The target is a bacterial protein-tyrosine-phosphatase.

Target sequence: MEKVLFVCLGNICRSPTAHGVMQSIVTEKQLSQRIFVDSAGTASYHVGQPADIRSREHAQKRGYQLDSRARQFTSADFEDFDWIIAMDDSNFDNIMALATTPAHRKKVHRFMSFCPGYQNKFTQVPDPYYDGESGFETVLDIVEEGCQHLLLQLEKAF

Starting minibinder sequence: SREEVNKVLLALFNEFKPRVEELSTVEEILEVLKEIREVFEERGLSDRDLRDFVKMMIYVFEMSIGLPGIAREIFERWKRM

Backbone model:
């Protein structure tokens, strides 16, 4: 079982979107017994809340369900997950600040490392909240590509 | 320890959240964000934690008033204060 965790700041926009898109791909390919998907936030401010309504609506129009509830990333996640994927630089730095071993650090990846089609335009998955009216669609475009490439990496471990 | 800092940040967030939910104007939220900066300075909390806290508090405000699209303006104005 490969275990994948997507992490952003609040676990209400970007990481729930990655979570929902990846879950849809895993389910469609009948890989639910091989790949476990979850998401978390580097902050706890919105713990228990569903994904942002705008994120949910934009995802739903593409056929994705964002059913997650916000939770905080903790050091226990280093033991529980094989892949810890930061949506932006701040997320990456906050996760790495909790890492205590080289083995922990090797689990942490930037989401954009899976997005060859967008790396020239974006160094981070943009925060849809601050990046204009099309921000929610832009996140979905990036996340769709990144999740497909991440799946290819996971399949190599099978 | 980071765990101790996270507990302090959550307690502060829960203190400010209901106050922010009662606000209705950009000028009102900017005054509360100014107070938040002063509290962070008094407690020696980091600028990175302040920025993340402020982003999440602006989210609370925008959702409370139901007026999308103002978060960037509020954040940029706060940074210049």

All structures and binding effects described here come from computation rather than measurement.

## Round 1: helix 3

M56W + E62F is predicted to weaken binding greatly. In the starting design, binder M56 rests against target L9 and Y45, while binder E62 forms a salt bridge with target R54 and lies against Y129. The variant yields no reliable model of the complex. Tryptophan may be too bulky, and phenylalanine cannot pair with arginine, but the two effects cannot be separated.

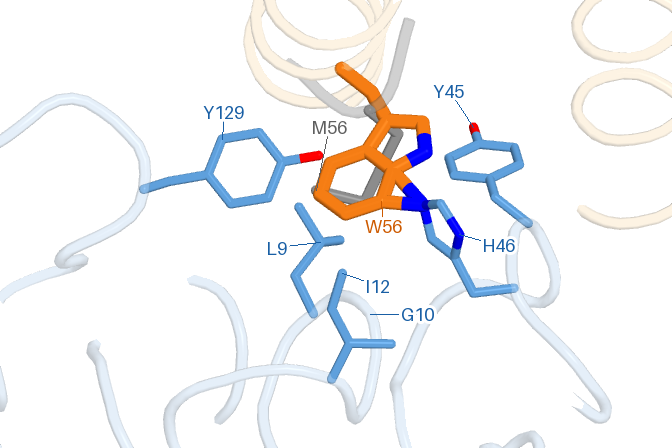
M56W near target L9, Y45 and H46, with the old side chain in gray, the new one in orange and target residues in blue. Each close-up shows one of several predicted models, with close polar atoms joined by dashes; the discussion ignores those that don't recur across predictions.

## Round 2: helices 3 and 4

D47E + F75Y is expected to make little difference. Binder position 47 has no lasting target contact with either acid. At position 75, tyrosine lies against target Y130 just as phenylalanine does, so its hydroxyl seems to add little. The starting design remains the current lead.

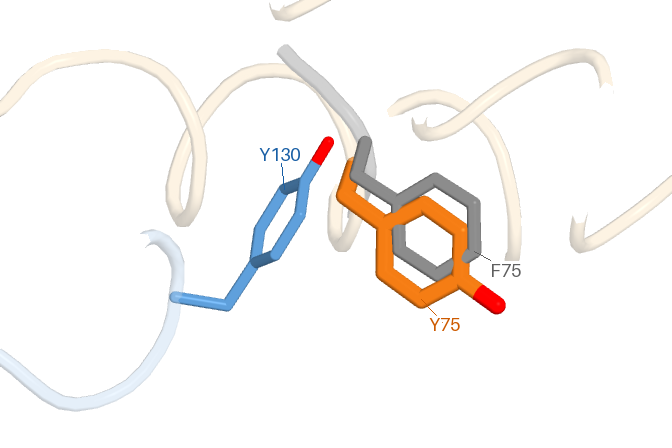
F75Y beside target Y130.

## Round 3: helices 1 and 3

R2Q + M56E is predicted to strengthen binding. Binder position 2 touches target L98 with either side chain. E56 preserves methionine's packing against target L9 and Y45 and adds a hydrogen bond to H46. Meanwhile, binder K55 leaves target Y130, and its backbone hydrogen bond moves to Y129.

The bond to H46 is a plausible source of the gain, since glutamate offers a polar tip on a stem that can still pack, though neither substitution is tested alone. Both enter the current lead.

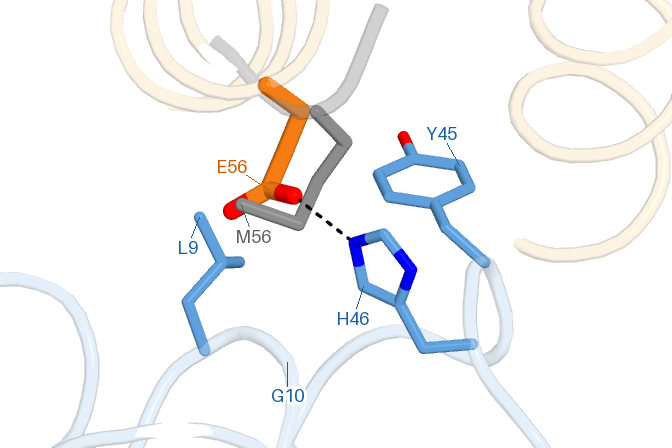
M56E among target L9, G10, Y45 and H46.

## Round 4: helix 3

R48N + M63R is expected to hurt considerably. Binder R48 lies along target S90, D93 and N94 and hydrogen-bonds to N94, whereas the shorter asparagine holds no stable contact. Binder M63 only grazes target D52 and R54, and arginine also stays at the fringe, bringing positive charge toward R54. Either change could be responsible, and neither is kept.

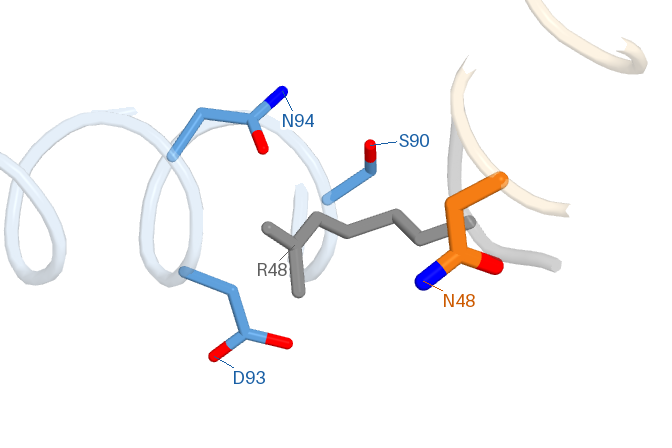
R48N near target S90, D93 and N94.

## Round 5: helix 3

With D52I + M63W, predicted binding is much weaker. In the current lead, binder D52 touches target L9 and hydrogen-bonds to S90, a bond isoleucine's side chain cannot make. Tryptophan adds bulk at binder position 63, near target D52 and R54. No dependable bound arrangement emerges, so these explanations remain conjecture.

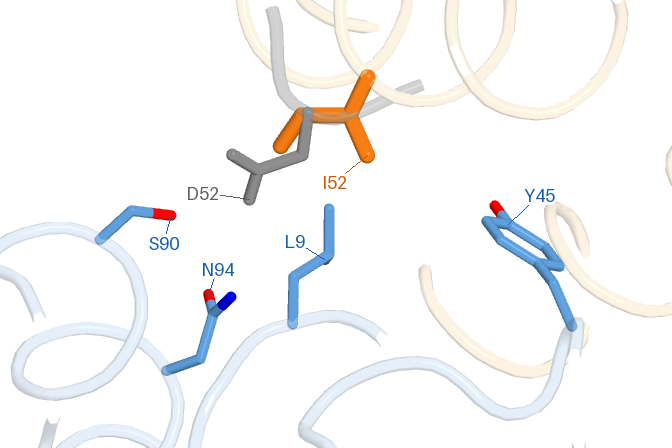
D52I near target L9, Y45, S90 and N94.

## Round 6: helix 1 and a loop

Q2R + L67A is predicted to weaken binding. The restored binder R2 touches target L98 as glutamine does, and loop position 67 stays clear of the target. Elsewhere, binder R48 gains a salt bridge with target D93, while binder K55 loses its backbone bond to target Y129. These contacts do not clearly explain the decline, and the current lead stands.

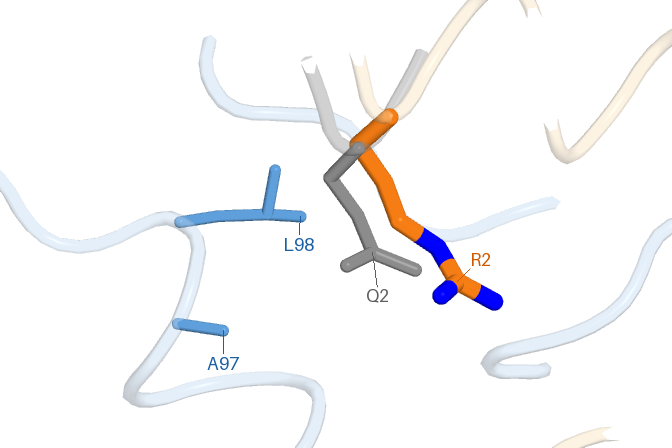
Q2R beside target A97 and L98.

## Round 7: helices 3 and 4

F53Y + R72M is expected to hurt badly. Binder position 53 still meets target Y45. Binder M72 keeps arginine's packing against target Y130 but, being uncharged, gives up the salt bridge to D131. The bridge from binder E62 to target R54 also disappears, as does the contact of binder L9 with target Y45. Lost charge pairing may contribute, though the added hydroxyl at 53 could also disturb the fit.

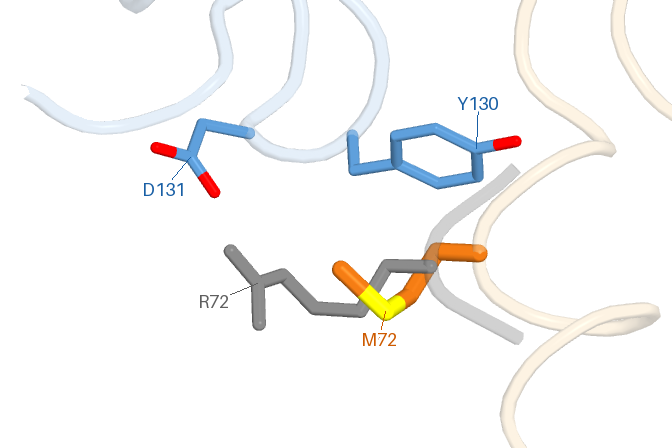
R72M beside target Y130 and D131.

## Round 8: helices 3 and 4

E56M + F75Y is predicted to weaken binding sharply. Binder M56 packs against target L9, Y45 and H46 but cannot keep glutamate's hydrogen bond to H46. Binder Y75 only brushes target Y130. Because F75Y is part of a neutral pair in round 2, the likelier cause is the loss of the polar group at 56. The current lead keeps E56.

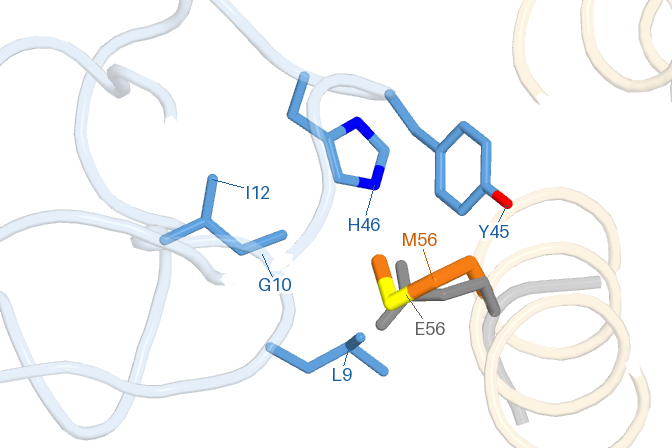
E56M among target L9, I12, Y45 and H46.

## Round 9: helices 3 and 4

F53L + F75E is expected to help. Binder L53 maintains the contact with target Y45, so an aromatic ring appears unnecessary there. Binder E75 still lies against target Y130 and now hydrogen-bonds to it, as suits a carboxylate beside a tyrosine hydroxyl. Binder R51 also gains a hydrogen bond to target S90, while binder R48 comes away from target D93. The credit cannot be divided, and both substitutions join the current lead.

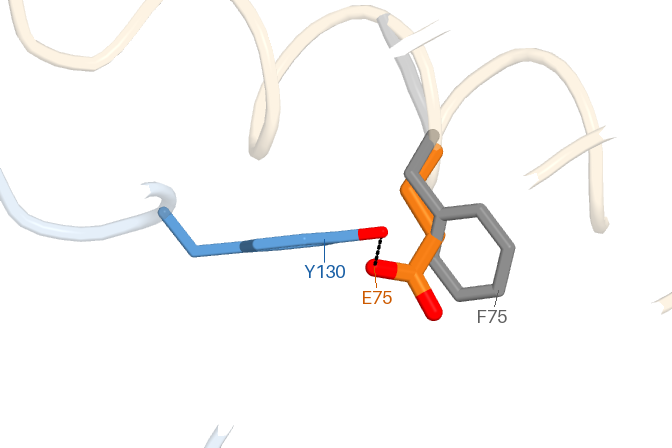
F75E beside target Y130.

## Round 10: helix 3

K55V + E56Q leaves predicted binding about the same. Binder V55 trades lysine's salt bridge with target D127 for packing against target L9 and a backbone hydrogen bond to Y129. Binder Q56 reproduces glutamate's contacts, including the bond to target H46, which suggests that hydrogen bonding matters more than charge here. Binder E75 loses its bond to target Y130 without an evident net cost. The pair is not adopted.

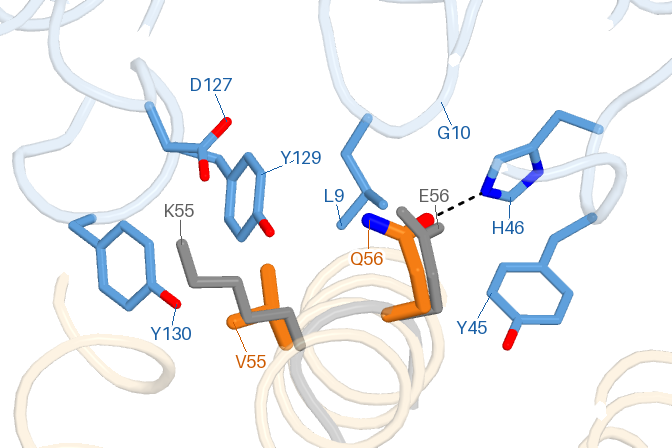
K55V + E56Q near target L9, Y45, H46, D127 and Y129.

## Round 11: helices 1 and 3

L9Y + K55V is predicted to weaken binding severely. In the current lead, binder L9 sits against target Y45 and binder K55 pairs with target D127, but the variant cannot be placed on the target with confidence. Since K55V is tolerated in round 10, suspicion falls on tyrosine, whose rigid ring may not fit where leucine does.

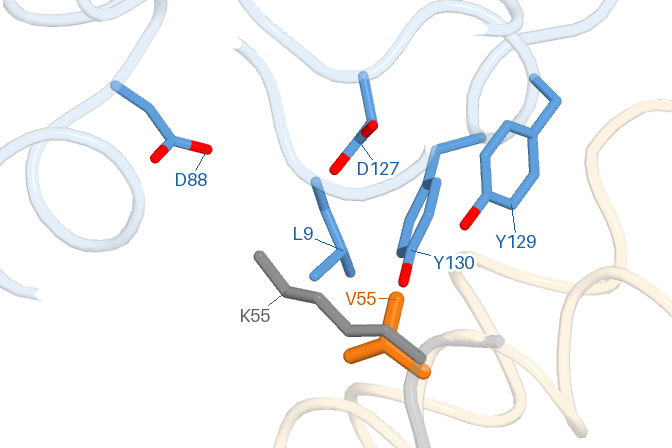
K55V laid onto the earlier design's pose, near target L9, D127 and Y129.

## Round 12: helix 3

R48N + M63R, now made on the updated lead, is again expected to hurt greatly. Binder N48 loses arginine's hydrogen bond to target N94 and only skims D93. Binder R63 comes close to target R54, and binder E62 loses its salt bridge to that same residue. Binder Y59 also slips off target I12. Repulsion between the arginines is a plausible cause, though the loss at 48 may add to it.

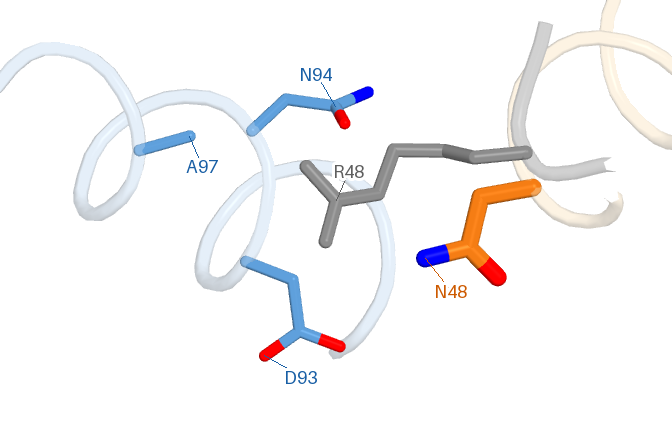
R48N near target D93, N94 and A97.

## Round 13: helix 3

M63R + I65T is predicted to weaken binding. Binder position 65 makes no regular target contact before or after. Binder R63 turns methionine's glancing contact into a salt bridge with target D52, but also sits near the positive R54. The new bridge may be too little to offset that repulsion, although an effect of threonine on the binder's own fold is possible.

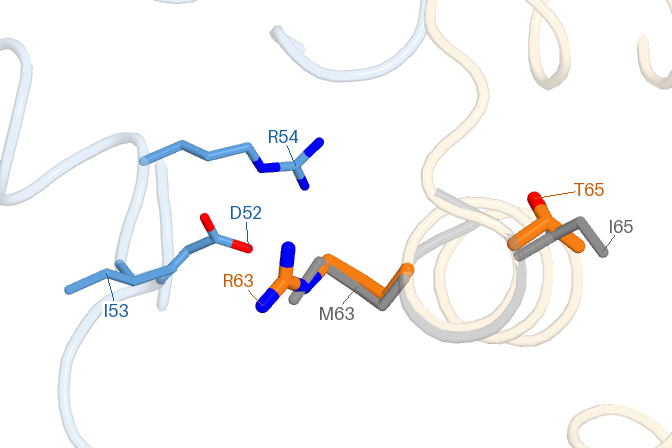
M63R + I65T with target D52, I53 and R54.

## Round 14: helices 1 and 3

For A11E + M63R, the prediction is much weaker binding. Binder position 11 stays out of the interface, while binder R63 again approaches target R54, this time without bridging to D52. Binder L9, R51 and Y59 lose their contacts with target Y45, S90 and I12, respectively. M63R has now fared poorly with different partners, which points to the arginine itself.

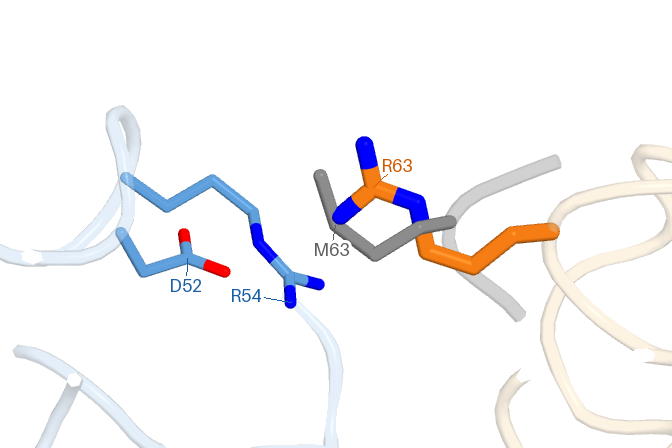
M63R near target D52 and R54.

## Round 15: helices 1 and 3

V8E + R48N is expected to have essentially no effect. Binder position 8 does not engage the target with either residue. Binder N48 gives up arginine's packing against target N94 but keeps a hydrogen bond to it. Asparagine therefore seems acceptable here, making M63R the more probable cause of the losses in rounds 4 and 12. The current lead is unchanged.

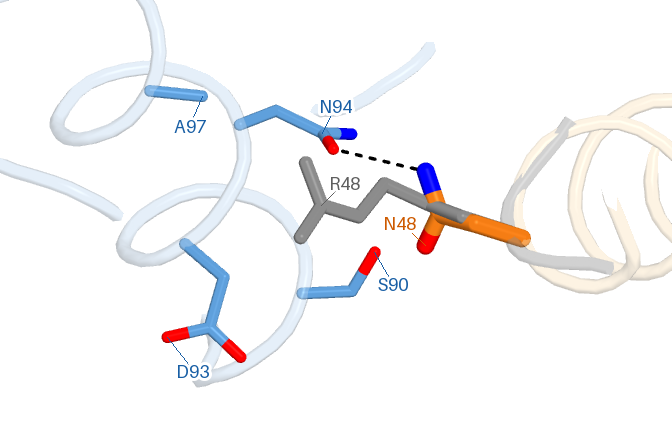
R48N near target S90, D93, N94 and A97.

## Round 16: helix 1 and the C-terminus

N14L + M81Q makes no appreciable difference to predicted binding. Neither binder position has a persistent target contact, before or after. The hydrogen bond from binder E75 to target Y130 drops out, hinting that it is not indispensable. Neither substitution is carried forward.

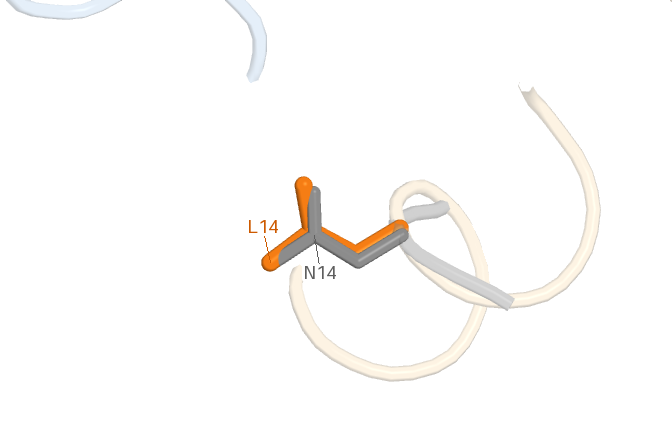
N14L, with no target residue close enough to be drawn.

## Round 17: helices 3 and 4

R48K + R72E is predicted to weaken binding drastically. In the current lead, binder R48 hydrogen-bonds to target N94, and binder R72 lies against target Y130 while pairing with D131. The variant gives no trustworthy complex. Lysine preserves the charge at 48, whereas glutamate at 72 would set an acid against D131. That reversal is the likelier cause, consistent with round 7.

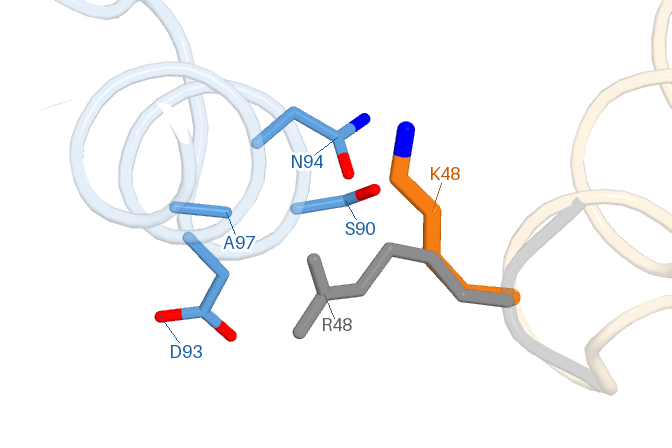
R48K laid onto the earlier design's pose, near target S90, D93 and N94.

## Round 18: helices 1 and 3

L9F + E56Q is expected to hurt substantially. The substitutions replace binder L9, which touches target Y45, and binder E56, which bonds to target H46, and the variant's position on the target is uncertain. As Q56 is tolerated in round 10, phenylalanine is the main suspect. Together with round 11, this suggests that binder position 9 poorly accommodates an aromatic ring.

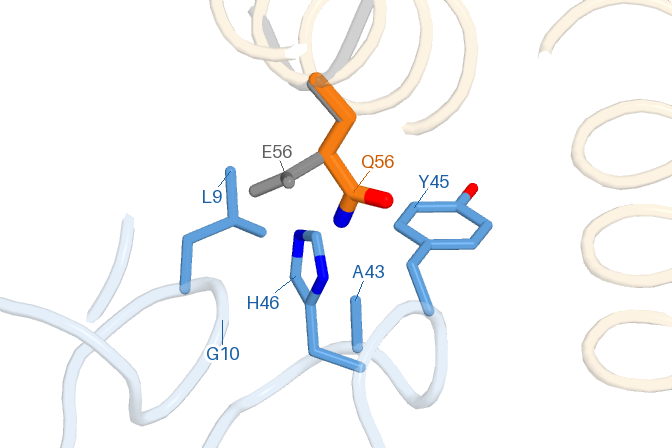
E56Q laid onto the earlier design's pose, near target L9, Y45 and H46.

## What the predictions favor

The best design is the lead from round 9, carrying R2Q + F53L + E56 in place of M56, along with F75E. It is predicted to bind far more strongly than the starting design, with a confidently modelled interface.

Final sequence: SQEEVNKVLLALFNEFKPRVEELSTVEEILEVLKEIREVFEERGLSDRDLRDLVKEMIYVFEMSIGLPGIAREIEERWKRM

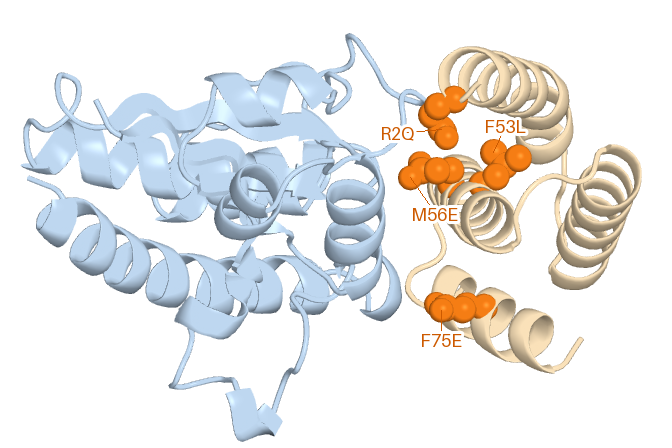
The final complex, with the target in pale blue, the binder in pale orange and side chains that differ from the start as orange spheres.

Around target Y45, the predictions favor a hydrophobic cluster of binder L9, L10, F13 and L53, with leucine preferred to an aromatic residue at 9. Next to it, binder position 56 does best with glutamate or glutamine, which can pack against target L9 and Y45 while hydrogen-bonding to H46. Binder Y59, never varied, lies against target I12, H46 and Y129 and hydrogen-bonds to target D52.

At target Y129 and Y130, the favored design combines packing from binder A71 with side chains that both pack and make polar contacts: E62 pairs with target R54, R72 pairs with target D131, and E75 hydrogen-bonds to target Y130. Binder R48, R51 and D52 supply hydrogen bonds around target S90 and N94. Asparagine appears tolerable at binder position 48, as does valine at 55 in place of the lysine that pairs with target D127.

The predictions argue against arginine at binder position 63, close to target R54, and against removing or reversing the positive charge at 72. More tentatively, they disfavor tryptophan at 56 or 63 and hydrophobic replacements for binder D52 and E62. Since every substitution is made as part of a pair, each of these preferences is an inference.